# Designing a minibinder against a Bacteroidota four helix bundle protein

The target was a four helix bundle protein from Bacteroidota.

Target sequence: MFDFEKLDVYKKAKTFNSRIRDLLKTTKLDTSTNDQLRRAAFSIVLNLAEGSGRFTKPDRRNFYIISRSSIFECIAILDVLKDESLIEEKEFSEFYNQADELSRMLFTMIKNLQQ

Starting binder sequence: MKLSKKQIAKKIVDLAIMFALQILKRVLPKLNGALVEAARERARGSGSSDGPAIEEYIQEILEELQGFFFYILFRLRRRLRKRLDQ

All structures and binding effects described here were computed, and only experiments could confirm them.

## The margins of the interface and the acidic patch

The first mutant carried Gly33Asn, in the binder's first helix, where the glycine had no steady contact with the target. Predicted affinity was essentially unchanged, and the mutation was not kept. Asn33 only grazed the target's Arg61, apparently too little to matter. The binder's Lys25 also lost its hydrogen bonds to the target's Ser43 and the backbone of Ser69, with no evident net cost.

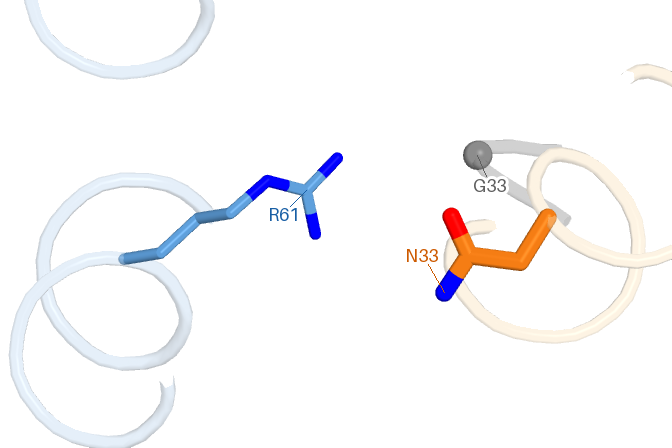
Gly33Asn near the target's Arg61, with the old side chain in gray, the new one in orange and target residues in blue. In every panel, a dashed line is a polar contact in that particular model; the text follows the consensus of the predictions, so the two can differ.

Glu55Val changed a residue of the binder's second helix that made no lasting contact with the target. This mutant was predicted to bind much more tightly and became the parent sequence. Val55 did not engage the target either, so the contacts did not explain the gain. Removing a negative charge may have acted indirectly, on the fold or on longer-range electrostatics.

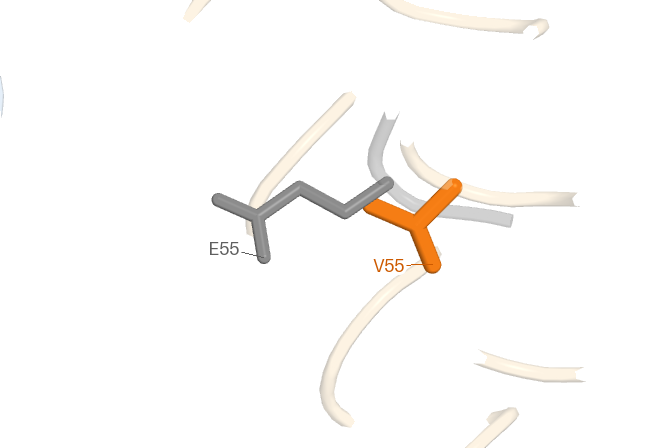
Glu55Val, with no target residue close enough to be drawn.

Farther along that helix, Arg78 formed salt bridges with the target's Asp30 and Glu84, packed against Glu84 and hydrogen-bonded to Thr33. Its replacement in Arg78Lys was computed to be unfavorable, and arginine stayed. Lysine held on to Glu84 but lost Asp30 and Thr33, while the binder's Asp14 and Arg77 gained contacts with the target's Ser32. Charge alone seemed insufficient: arginine's broad guanidinium group can serve several partners at once more readily than lysine's amino group.

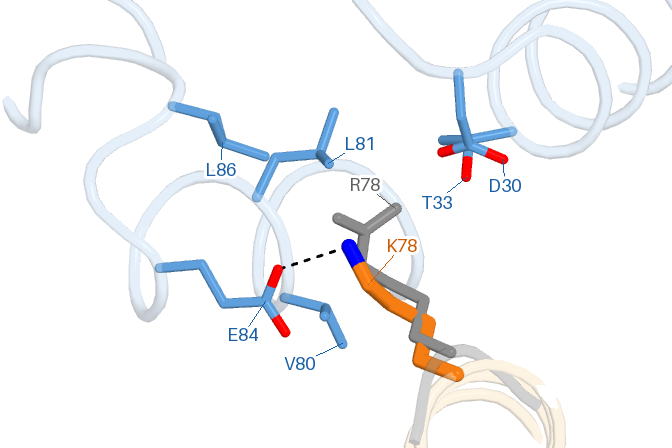
Arg78Lys among the target's Asp30, Thr33, Val80, Leu81, Glu84 and Leu86.

Pro52Asp altered a position near the beginning of the second helix that had no steady partner on the target. Predicted affinity increased, and the mutation joined the parent sequence. Asp52 also stayed clear of the target, although the distant binder residue Arg81 now rested against the target's Ser32. Aspartate often suits the start of a helix, so the benefit may have been structural, but no contact at this position accounted for it.

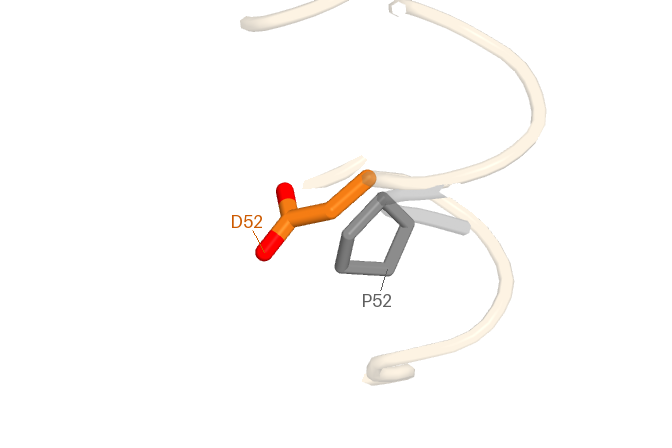
Pro52Asp, with no target residue near enough to show.

The next mutant combined Gly33Asn with Glu41Lys, both in the first helix, where neither original residue steadily touched the target. It ranked better, and both mutations were carried forward. This time Asn33 packed against the target's Ile65 and hydrogen-bonded to Gln114, while Lys41 made no steady contact. Nearby, the binder's Glu37 gained packing against the target's Gln114, and its Lys30 gained packing against Ile66 but lost a hydrogen bond to Asn62. The asparagine's contacts offered a plausible reason, yet Gly33Asn alone had been neutral in an earlier parent sequence, so neither mutation could claim the credit.

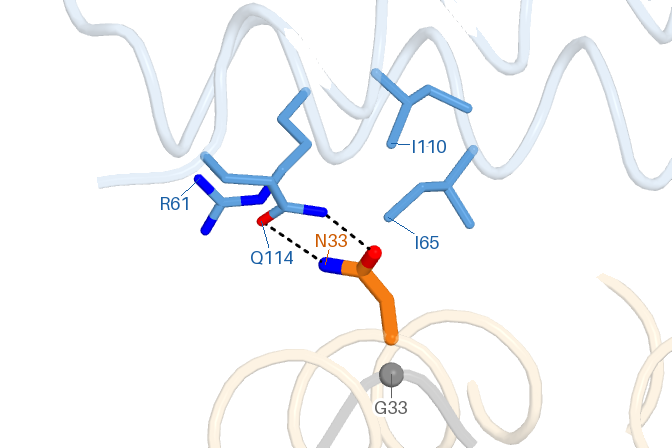
Gly33Asn beside the target's Arg61, Ile65, Ile110 and Gln114.

## Along the binder's first helix

Leu21Val shortened a binder side chain that only brushed the target's Gln36. Predicted affinity decreased sharply, and leucine was retained. Val21 packed against the target's Glu73, while the binder's Lys30 lost its packing against Asn62 and Ile66 on the target. Valine branches close to the backbone and suits helices less well than leucine, so it may have disturbed how this helix presented its other residues.

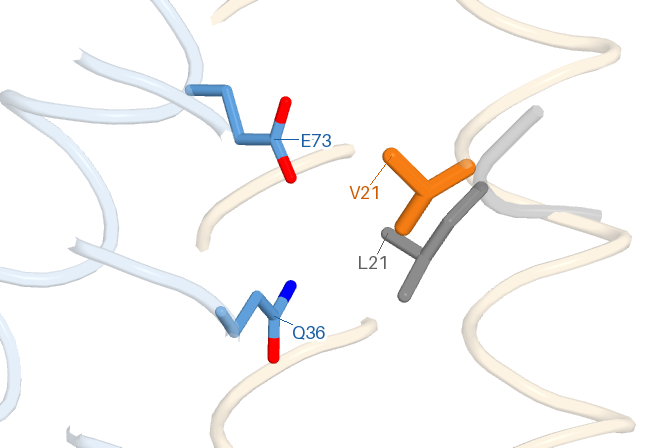
Leu21Val with the target's Gln36 and Glu73.

Leu15Lys and Pro29Val were introduced together. Leu15 had no regular target contact, whereas Pro29 lay against the target's Ile65. The double mutant ranked worse and was set aside. Lys15 stayed off the target, and Val29 spread across Asn62, Ile65 and Ile66. The binder's Asn32 also reached the target's Ile65 and Gln114, but Lys25 lost several contacts with the target's serines. More contact therefore did not guarantee a better rank. Either a reshaped helix or a charge in place of a hydrophobic residue could have been responsible.

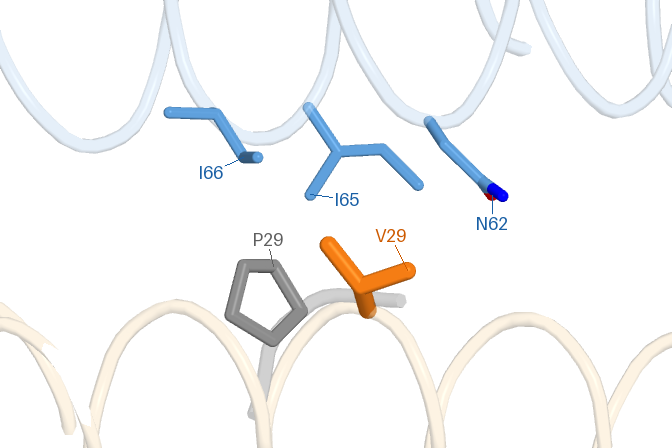
Pro29Val beside the target's Asn62, Ile65 and Ile66, with the old binder laid onto the new pose.

Another pair, Asn32Tyr and Ala34Glu, flanked the binder's Asn33, and neither original residue held a target contact. The mutant was predicted to bind more weakly, so the parent sequence stood. Neither new side chain found a partner. Asn33 lost its hydrogen bond to the target's Gln114, and the binder's Arg26 and Arg77 lost contacts with the target's Ile66 and Ser32, respectively. An indirect disturbance seemed likely, though it could not be assigned to either mutation.

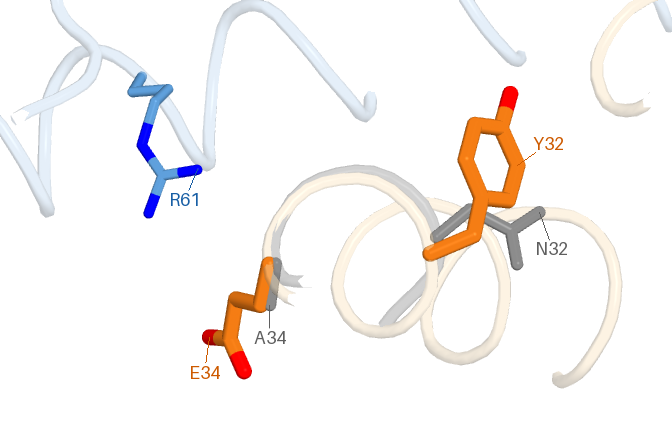
Asn32Tyr and Ala34Glu, with the target's Arg61.

## The second helix and neighboring first-helix contacts

Arg83Glu reversed a charge near the binder's C terminus, where the arginine had no steady target partner. The mutation was computed to be about neutral and was not adopted. Glu83 likewise made no contact, which probably explained why either charge was tolerated.

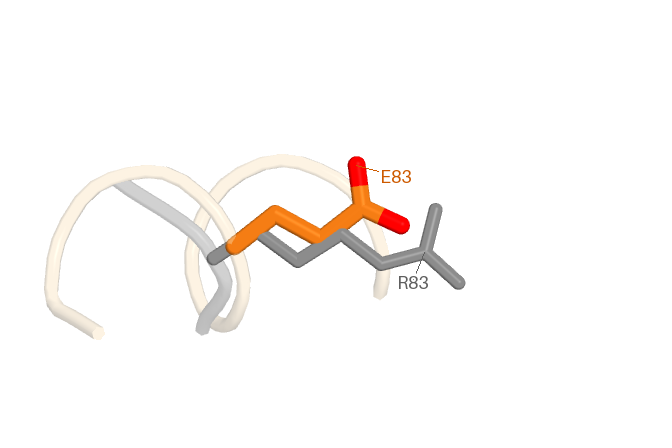
Arg83Glu, with no target residue within drawing range.

Pro29Val was then paired with Phe74Ile. In the parent sequence, Pro29 touched the target's Ile65, and Phe74 nestled among the target's Thr33, Gln36, Ile77 and Val80. Predicted affinity decreased, and both mutations were dropped. The binder settled into a different pose, with Val29 against the target's Ile66 and Ile74 against Ala76. Isoleucine may have been unable to fill the space occupied by the flat aromatic ring. However, Pro29Val had appeared in another mutant that ranked worse, so Phe74Ile could not be singled out.

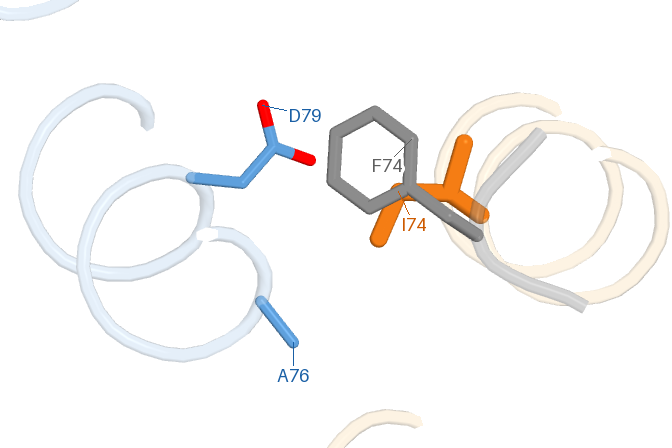
Phe74Ile near the target's Ala76 and Asp79, with the old binder superimposed on the new pose.

In Arg75Lys, the original binder residue made only glancing contact with the target's Val80. The mutant ranked about level with the parent sequence, which was kept. Lysine skimmed Val80 in the same way. Unlike Arg78, this arginine had no polar network at the interface to lose, which probably made the same exchange harmless.

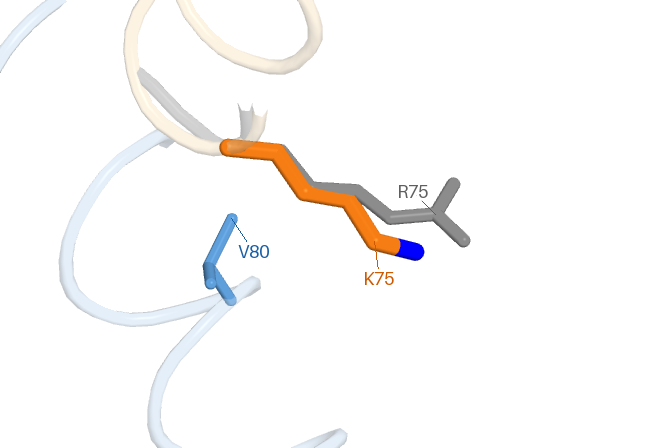
Arg75Lys next to the target's Val80.

Gln66, midway along the binder's second helix, hydrogen-bonded to the target's Ser69 and packed against Phe72. Gln66Met was computed to be strongly unfavorable and was not retained. Methionine preserved the packing but lost the hydrogen bond, and the binder's Lys25 lost its bonds to the target's Ser43 and the Ser69 backbone. Because those Lys25 losses had been tolerated in the first mutant, the missing glutamine amide was the likelier cause.

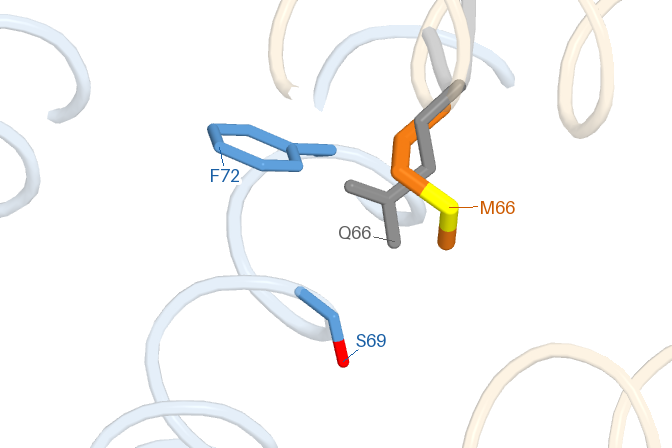
Gln66Met with the target's Ser69 and Phe72.

Arg26Gln and Arg77Lys changed a residue in each binder helix. Arg26 had leaned on the target's Ile66, and Arg77 had hydrogen-bonded to the target's Ser32 and Gln36. This mutant ranked far worse, leaving the parent sequence in place. Gln26 made no steady contact, and Lys77 kept only the bond to Gln36. The binder's Lys25 also lost its hydrogen bonds to the target's Ser43, Ser69 and Ser70. Both shorter side chains gave up contacts, so either could have contributed.

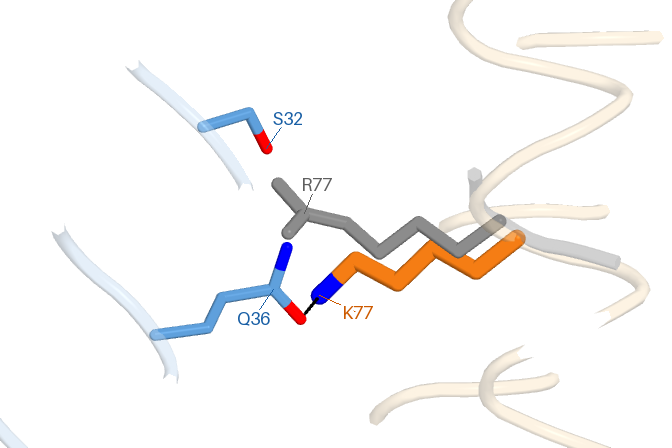
Arg77Lys beside the target's Ser32 and Gln36.

Gln66Phe placed an aromatic ring where the binder's glutamine had bonded to the target's Ser69 and rested on Phe72. The mutant was predicted to bind far more weakly, and glutamine remained. Phe66 scarcely met Phe72 and made no bond to Ser69, while Lys25 lost the same hydrogen bonds as with methionine. Both hydrophobic replacements thus suggested that this site needed a polar tip, despite the aromatic neighbor on the target.

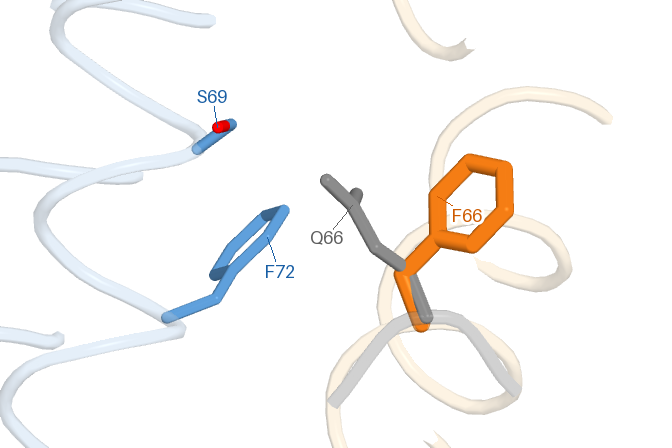
Gln66Phe with the target's Ser69 and Phe72.

Arg77Ala removed most of the binder side chain that hydrogen-bonded to the target's Ser32 and Gln36. Predicted affinity decreased greatly, so the mutation was discarded. Ala77 no longer reached the target, and in the other helix Lys30 and Asn33 lost their packing against the target's Asn62, Ile65 and Ile66. This single mutation suggested that the long hydrogen-bond donor helped seat the whole binder, consistent with the earlier mutant containing Lys77.

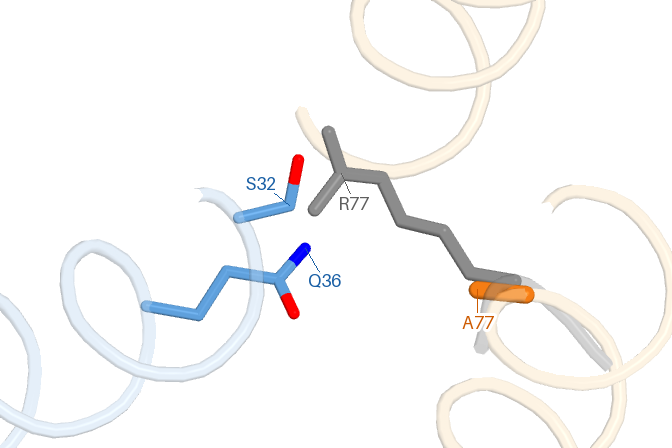
Arg77Ala near the target's Ser32 and Gln36.

Arg78Glu reversed the charge of the binder residue that linked the target's Asp30, Thr33 and Glu84. It was computed to be highly unfavorable and was not kept. The mutant could not be placed reliably on the target, so its contacts were unknown. Repulsion from Asp30 and Glu84 was a likely reason, added to the loss of the network that even lysine had only partly preserved.

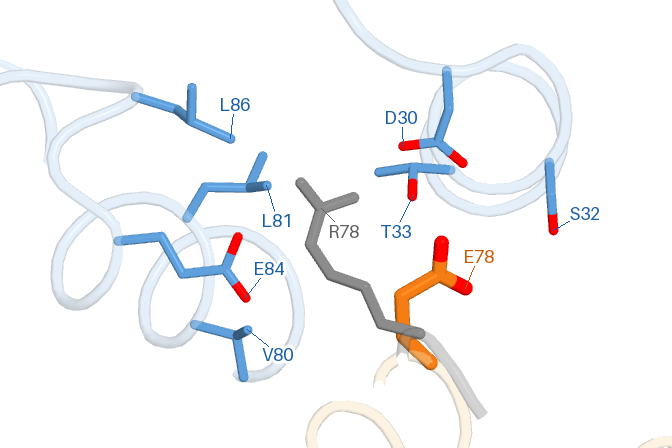
Arg78Glu laid onto the earlier design's pose, among the target's Asp30, Ser32, Thr33, Val80, Leu81, Glu84 and Leu86.

## The whole interface

The best design carried Gly33Asn, Glu41Lys, Pro52Asp and Glu55Val. It ranked far better than the starting binder, and its interface was predicted with confidence.

Final binder sequence: MKLSKKQIAKKIVDLAIMFALQILKRVLPKLNNALVEAARKRARGSGSSDGDAIVEYIQEILEELQGFFFYILFRLRRRLRKRLDQ

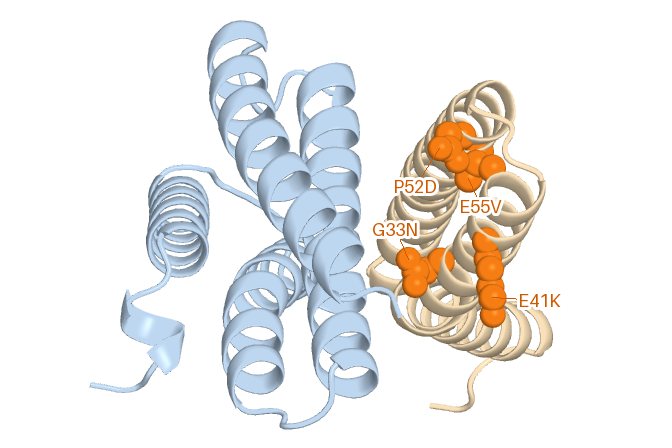
The final complex, with the target in pale blue, the binder in pale orange and side chains that differ from the start as orange spheres.

The predictions favored a binder with arginine at position 78, facing the target's Asp30, Thr33 and Glu84, arginine at 77 for Ser32 and Gln36, and glutamine at 66 for Ser69 and Phe72. They also favored leucine over valine at 21. Support for Phe74 in its partly hydrophobic site, and for Arg26, Pro29 and Asn33 along the target's Ile65 and Ile66, came only from double mutants.

Other binder residues carried the modelled interface but were never mutated. Lys25 met the target's serines and Glu73, Glu63 paired with the target's Arg68, and Phe70 and Tyr71 covered the target's surface from Phe72 to Asp83.

Away from the target, the predictions favored Val55 and Asp52, for reasons the contacts did not reveal, and tolerated the changes tried at the peripheral positions 75 and 83. They argued against hydrophobic replacements for Gln66, against shortening Arg77 or Arg78, and against a negative charge facing the target's Asp30 and Glu84.